Designing a minibinder against a Microbulbifer CBS domain-containing protein

This site asks a binder to cover nonpolar side chains while also accommodating the hydroxyls, histidines, backbone groups and opposite charges around them. It spans helix, strand and loop segments of the target, a CBS domain-containing protein from Microbulbifer.

Target sequence: MKNLNVLQLHEFDKLVFPDEFSELSLDSPALSFMSDFKSHHPALLTRSVSALDAAQVMQAGHLSALLVLDREGVFTGLLTADDISYQRVMQRVAEGVPRQELTVGDLMRARSELKILSYQQVEKSSIRDVLEAMRRQGQRDCLVVDLHNHHVRGLICASEVGKRLHADIQINAVPTFADIQRAVSPAH

Starting binder, 67 residues: MSLKELFRELGAENDPSFYYALSKFLERQRDGEPEAGDEALRRYFSMKGKDPEKNLRRVKEWFEERR

Co-folded model of the target and the binder:
Amino acid sequence: MKNLNVLQLHEFDKLVFPDEFSELSLDSPALSFMSDFKSHHPALLTRSVSALDAAQVMQAGHLSALLVLDREGVFTGLLTADDISYQRVMQRVAEGVPRQELTVGDLMRARSELKILSYQQVEKSSIRDVLEAMRRQGQRDCLVVDLHNHHVRGLICASEVGKRLHADIQINAVPTFADIQRAVSPAH
Amino acid sequence: MSLKELFRELGAENDPSFYYALSKFLERQRDGEPEAGDEALRRYFSMKGKDPEKNLRRVKEWFEERR
Repeated sequence: MKNLNVLQLHEFDKLVFPDEFSELSLDSPALSFMSDFKSHHPALLTRSVSALDAAQVMQAGHLSALLVLDREGVFTGLLTADDISYQRVMQRVAEGVPRQELTVGDLMRARSELKILSYQQVEKSSIRDVLEAMRRQGQRDCLVVDLHNHHVRGLICASEVGKRLHADIQINAVPTFADIQRAVSPAH
Repeated sequence: MSLKELFRELGAENDPSFYYALSKFLERQRDGEPEAGDEALRRYFSMKGKDPEKNLRRVKEWFEERR
């Protein structure tokens, strides 16, 4: 049994609010940037939903990413704003697939293509460490997996990292982790 | 009615579990099993303490408008 010291409130003890803790830096814990699926329901769609419907859901819900399930409820892929961008959709249309026939399953990154970091390492890391680990992967997102329990525990999106670090992004595309690292790291 | 207006009317604008229920509804409409899709939405609204038949009717009105 642990003994707890019961103390009086001191006149210097201040009430704090969430916005006093909202400023993040490269040295902030990586978990502060993760969408944690133990705390929040992930945004989900099924793979058979049309790409047009998925785009409307993402726009209406202000979503940067969706996890994709098959009909049986098994996690099969990840759909991000880049995956359903006008450029990506038109590329598939140019290959002869009618735009109205494209589905989430056609555009998503399949489970086998996803790059991950272990939760065990991420929980001990800064966001600087995540950016360095991911800089050569060409990816815009990263799943965080609890390797001991085999749980997809969360998601880190480069665009959201950049927003929260107030990165000055000078490109016309959805940023990769490398783009964010370049924007927030002092040169020289 | 736009999808964004539908989300707002249903009180589901920031509720990811609604997006999953809606996706099952759309999938089952496509698969010719509309009652299973209806039930997914009824269950969602019931879990959120909302009138399942009123809100399901609104989703169906939105769905029919886009046909």

At the start, binder helix 1 rests on target Q56, V57 and A60. Helix 2 runs from target H41 along the L44 to T46 strand toward target R71, and helix 4 reaches target D53. Each round mutates the parent, the best binder so far. All structures and binding effects here are model predictions, and experiments might show otherwise.

Round 1. Introduced into the binder, E to K at position 33 gives a lower predicted affinity. In the parent, this loop glutamate forms a salt bridge with target R71. The variant cannot be placed reliably, but lysine plausibly turns that attraction into repulsion.

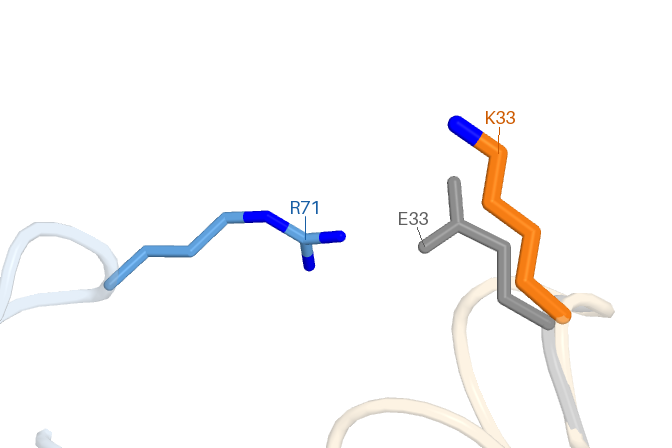
E to K at position 33, overlaid on the parent's pose, with the old side chain gray, the new one orange and target R71 blue. Throughout, dashed lines are the polar contacts of just the one model drawn; the text goes by what most predictions agree on, which may be fewer bonds.

Round 2. The complex formed by the target and the binder bearing P to N at position 16 is predicted to be looser than with the parent. The proline, in helix 2, lies against target H41 and A43. The variant's placement is uncertain, so its contacts offer no explanation.

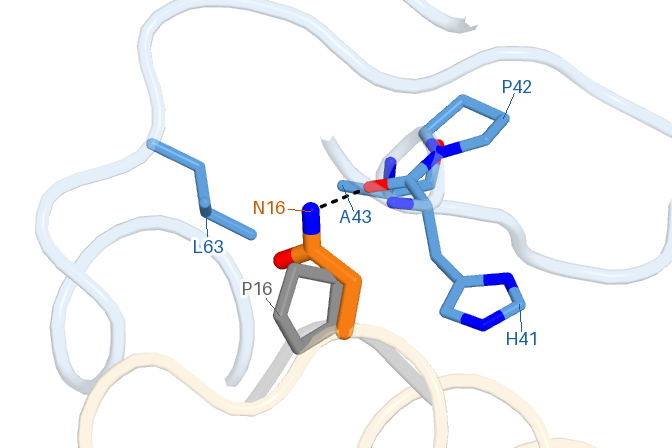
P to N at position 16, with target H41, P42, A43 and L63.

Round 3. Carrying M to P at position 1 and R to N at position 66, the binder is impaired in predicted binding. Binder M1 has no lasting target contact, whereas R66 in helix 4 pairs with target D53. Losing that salt bridge may be the cost, but the mutations come together and no dependable pose emerges.

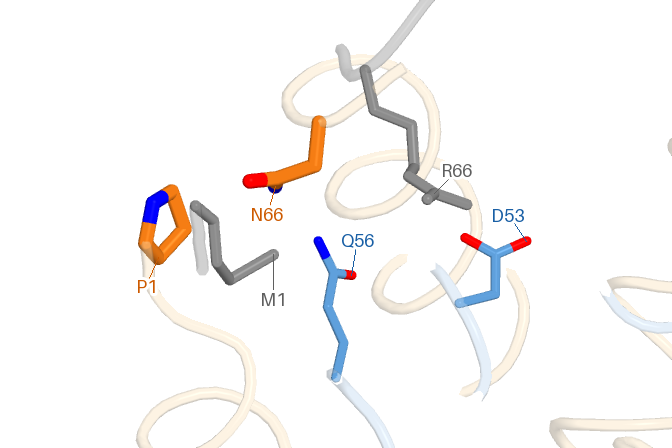
R to N at position 66 and M to P at position 1, with target D53 and Q56.

Round 4. From what the model says, K to E at position 4 with A to V at position 12 likely enhances binding greatly. In helix 1, K4 only grazes target A60 and H62, while E4 sits against both and hydrogen bonds to the histidine. Loop position 12 stays off the target, so E4 is the likelier contributor, though it is not tested alone. Elsewhere, binder L22, L26 and R66 gain contacts with target V57, V49 and Q56 respectively, while E27 and R30 each lose one. This variant becomes the parent.

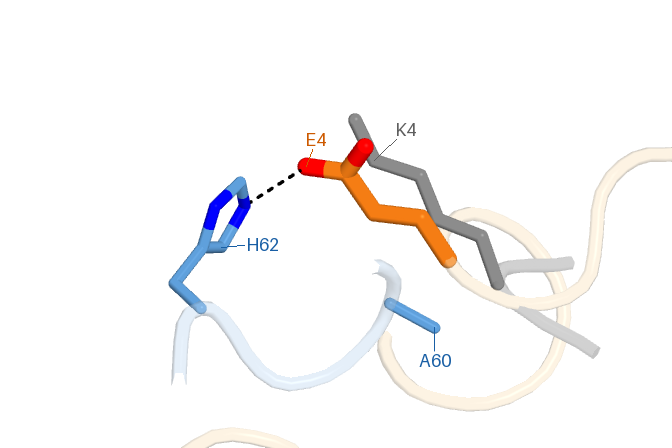
K to E at position 4, with target A60 and H62.

Round 5. Under R to N at position 66, the interface is expected to become much weaker. The parent's arginine forms a salt bridge with target D53 and a hydrogen bond with target Q56. The variant has no trustworthy pose, but a short, neutral amide presumably cannot replace those links in this parent.

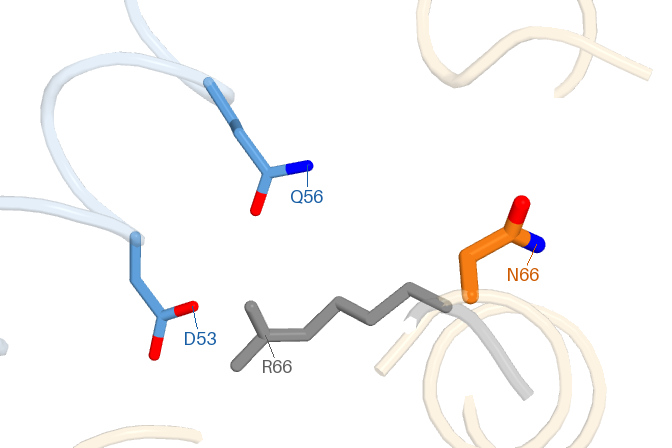
R to N at position 66, with target D53 and Q56.

Round 6. Relative to the parent, E to A at position 4, E to Q at position 27 and R to Q at position 30 make the modelled interaction much weaker. Binder A4 keeps target A60 but loses H62. In helix 2, Q27 touches target T46 without the glutamate's hydrogen bonds to target T46 and S48. Binder Q30 bonds to the backbone of target S48 and meets V49, apparently too little to offset the polar contacts lost.

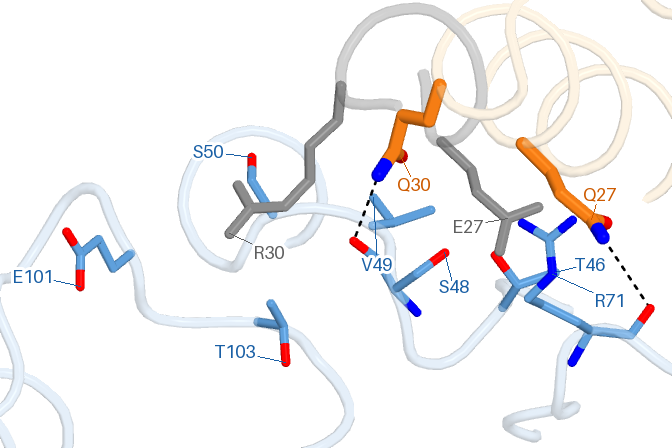
E to Q at position 27 and R to Q at position 30, with target residues including T46, S48 and V49.

Round 7. Introduced into the binder, E to D at position 4 gives a sharply reduced predicted affinity. Aspartate keeps the charge but is one methylene shorter. With no reliable pose, one can only infer that glutamate's reach matters for meeting target A60 and H62.

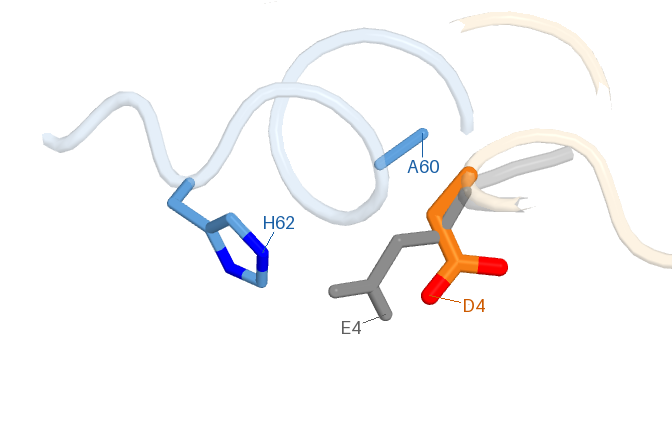
E to D at position 4, with target A60 and H62.

Round 8. With the binder bearing F to Y at position 7, S to T at position 23 and E to L at position 33, the complex is predicted to be far looser. In the parent, F7 of helix 1 covers target A60 and G61, S23 of helix 2 fits against target L45 and bonds to the T46 backbone, and E33 has no stable contact. An added hydroxyl at 7 or methyl at 23 could crowd these spots, but the variant cannot be positioned with confidence and no mutation is isolated.

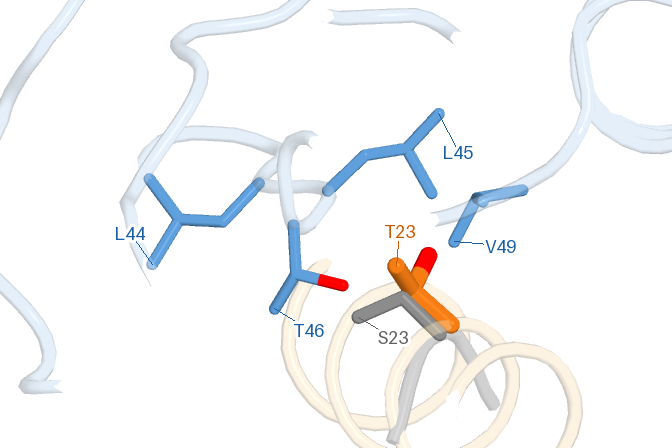
S to T at position 23, overlaid on the parent's pose, with target L44, L45, T46 and V49.

Round 9. Carrying S to G at position 23 and E to D at position 27, the binder is severely impaired in computed binding. Binder D27 keeps the hydrogen bonds to target T46 and S48 and adds a salt bridge to target R71. However, G23 loses the serine's bond to the target backbone, and binder Y20 leaves target T46 and L69. Glycine may loosen both the helix and its fit, although either mutation could contribute.

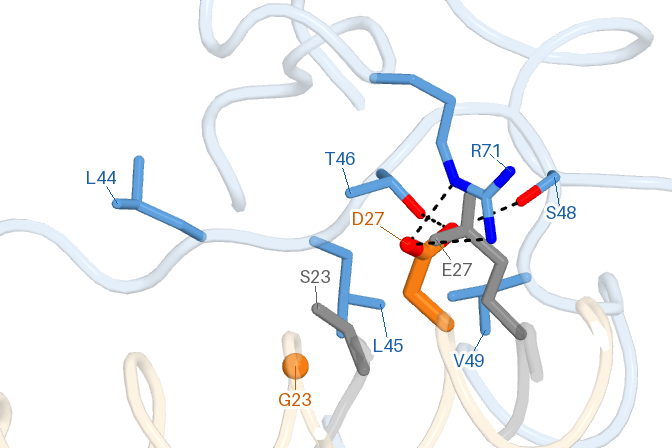
E to D at position 27 and S to G at position 23, with target residues including L45, T46, S48 and R71.

Round 10. From what the model says, R to G at position 30 likely diminishes binding. The arginine only brushes target S48, S50, Q100, E101 and T103, and glycine makes no lasting contact. Neighbouring binder D31 also loses its salt bridge to target R71, suggesting that glycine unsettles this end of helix 2.

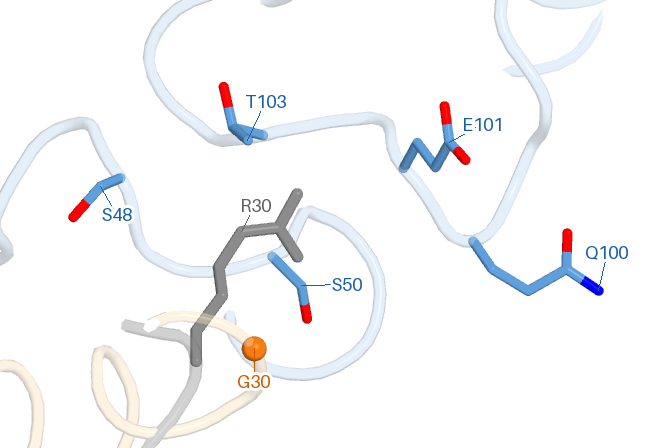
R to G at position 30, with target S48, S50, Q100, E101 and T103.

Round 11. Under S to V at position 17, the interface is predicted to become much weaker. The serine lies against target H41. Valine is bulkier and branches close to the backbone, so it may not fit there, though the model finds no convincing pose to confirm this.

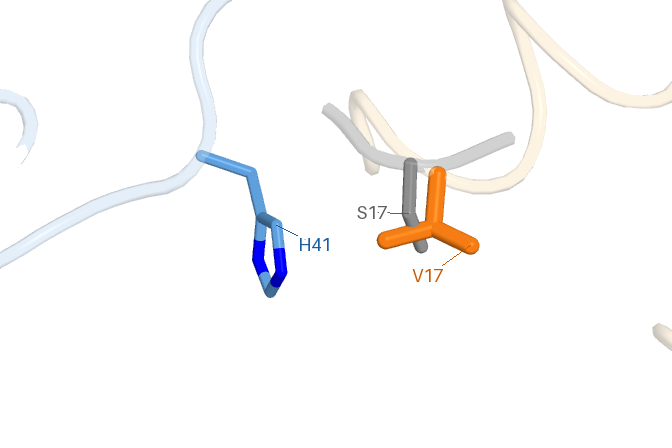
S to V at position 17, with target H41.

Round 12. Relative to the parent, E to S at position 64 makes the predicted interaction stronger. Neither residue at this helix 4 position makes steady contact with the target, so the contacts do not explain the gain. The mutation is carried forward.

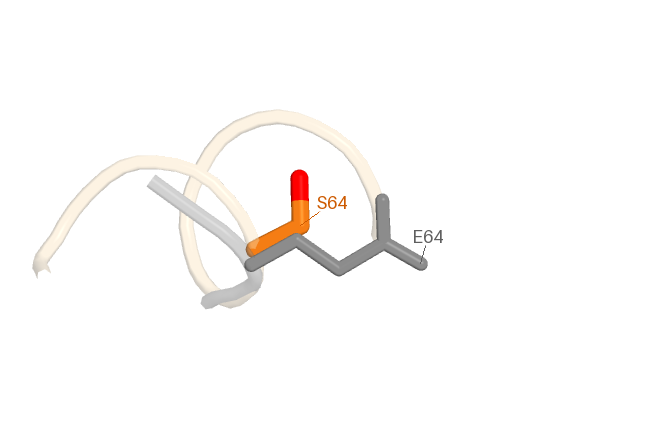
E to S at position 64, with no target residue near enough to draw.

Round 13. Introduced together, P to N at position 16, Y to I at position 19 and R to N at position 66 give an improved predicted affinity. Binder N16 hydrogen bonds to the backbone of target H41 and contacts target H41, P42 and A43. Binder I19 keeps the nonpolar contacts with target V57 and L63 but drops G61, and binder S23 gains hydrogen bonds to target T46. Binder N66 gives up target D53 and Q56, and Y20 loses a backbone bond to target L44. Each asparagine was unfavorable alone in an earlier parent, so their effects seem to depend on context, perhaps on I19 letting helix 2 settle differently. All three mutations enter the parent.

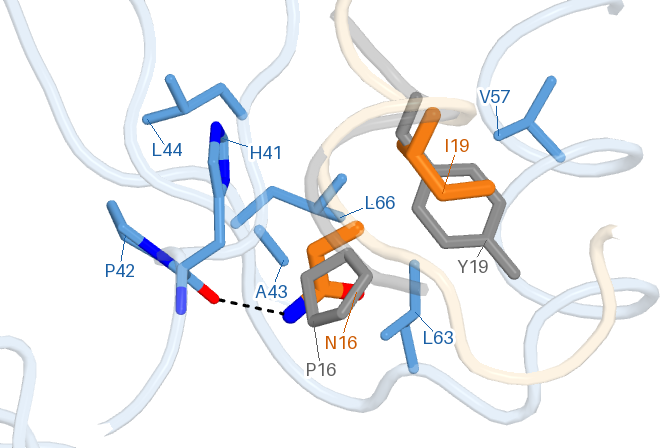
Y to I at position 19 and P to N at position 16, with target residues including H41, P42, A43, V57 and L63.

Round 14. With the binder bearing L to M at position 3, N to D at position 16 and K to F at position 24, the modelled complex is far looser. Binder M3 keeps the leucine's contacts, and F24 loses only a glancing touch on target T46. Binder D16 retains just target A43. Its side chain cannot donate a hydrogen bond to the target H41 backbone as asparagine can, a plausible but unisolated cause.

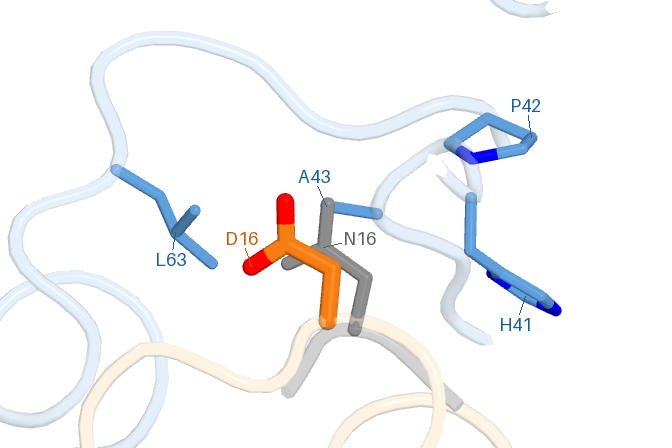
N to D at position 16, with target H41, P42, A43 and L63.

Round 15. Carrying K to M at position 24, L to M at position 26 and R to E at position 30, the binder is expected to bind less well. Binder M24 stays off the target, while M26 keeps target D53 and adds V49 and V57. In this parent, R30 hydrogen bonds to the target backbone at S48 and E101. Binder E30 loses those bonds and brings a negative charge near target D53, which may outweigh the extra packing.

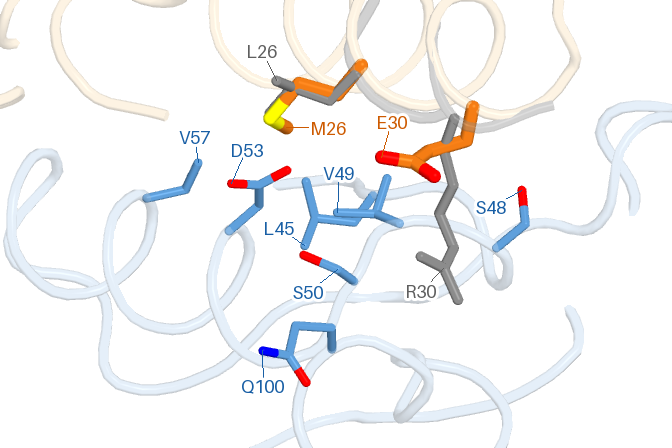
L to M at position 26 and R to E at position 30, with target residues including S48, V49, D53 and V57.

Round 16. From what the model says, L to D at position 26 likely diminishes binding greatly. The leucine, in helix 2, rests on target D53, near V49 and V57. The variant's pose is unresolved, but a carboxylate would probably be unwelcome beside another acid and two valines.

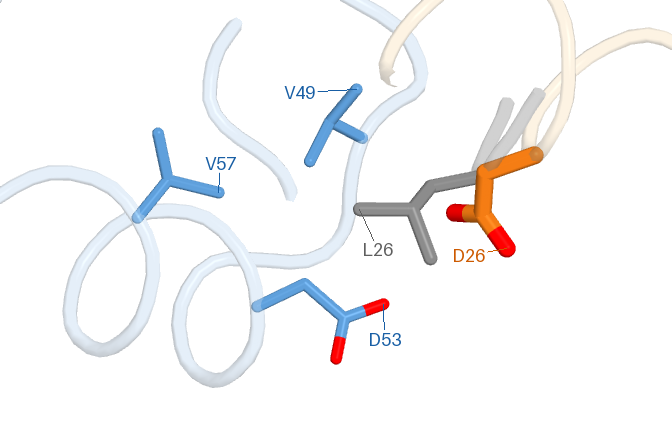
L to D at position 26, with target V49, D53 and V57.

Round 17. Under L to N at position 26, the computed interface becomes much weaker. Asparagine scarcely reaches target D53, and binder S23 loses its hydrogen bonds to target T46. Since a neutral amide also fares badly, the loss of nonpolar bulk explains this round and the previous one better than charge alone.

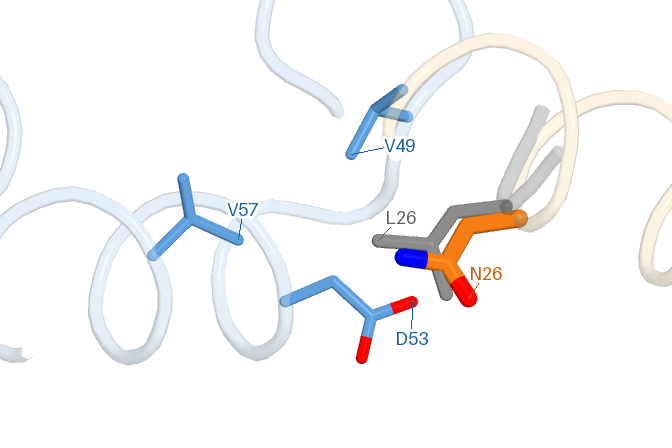
L to N at position 26, with target V49, D53 and V57.

Round 18. Relative to the parent, E to T at position 4, F to H at position 63 and R to Y at position 67 make the predicted interaction much weaker. Binder T4 keeps target A60 but loses H62, and binder H63 loses a faint contact with target D53. At the binder's terminus, Y67 replaces a salt bridge to target D53 with packing and a hydrogen bond. The changes at 4 and 67 could both be costly.

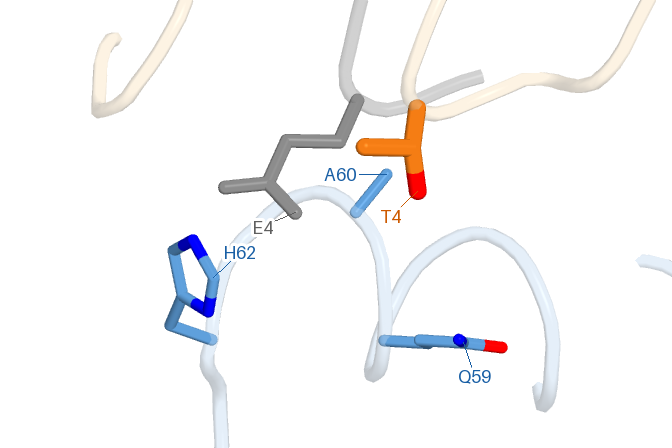
E to T at position 4, with target Q59, A60 and H62.

The best design is that of round 13, predicted to bind far better than the start, with a confidently modelled interface. Its new residues are E4, V12, N16, I19, S64 and N66.

Final sequence: MSLEELFRELGVENDNSFIYALSKFLERQRDGEPEAGDEALRRYFSMKGKDPEKNLRRVKEWFSENR

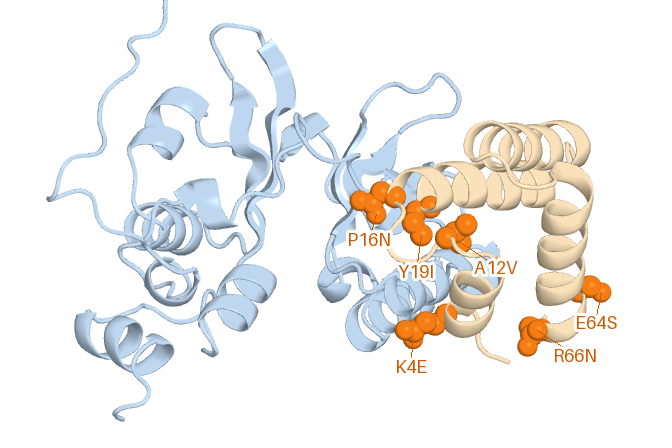
The final complex, with the target pale blue, the binder pale orange and side chains that differ from the start as orange spheres.

The predictions favor a binder that covers the target's nonpolar surface with hydrophobic side chains: L3 and F7 around target A60, I19 on target V57 and L63, and Y20 on target L44 and L69. Position 26 also favors nonpolar bulk, even though it touches target D53. Small serines suit positions 17 and 23, against target H41 and the target strand.

Around that core, they favor polar groups of suitable length and bonding ability: glutamate at 4 for target H62, asparagine at 16 (alongside I19 and N66) for the target H41 backbone, glutamate at 27 for target T46 and S48, and arginine at 30 for the target backbone. Binder D31 and E33 pair with target R71, and an arginine near the binder's end, R67 in the final design, pairs with target D53.

The predictions argue against shorter side chains at 4, valine at 17, small polar residues at 26, glycine at 30 and lysine at 33. Aspartate at 16, glycine or threonine at 23 and glutamate at 30 also look unfavorable, though they appear only in combination with other mutations.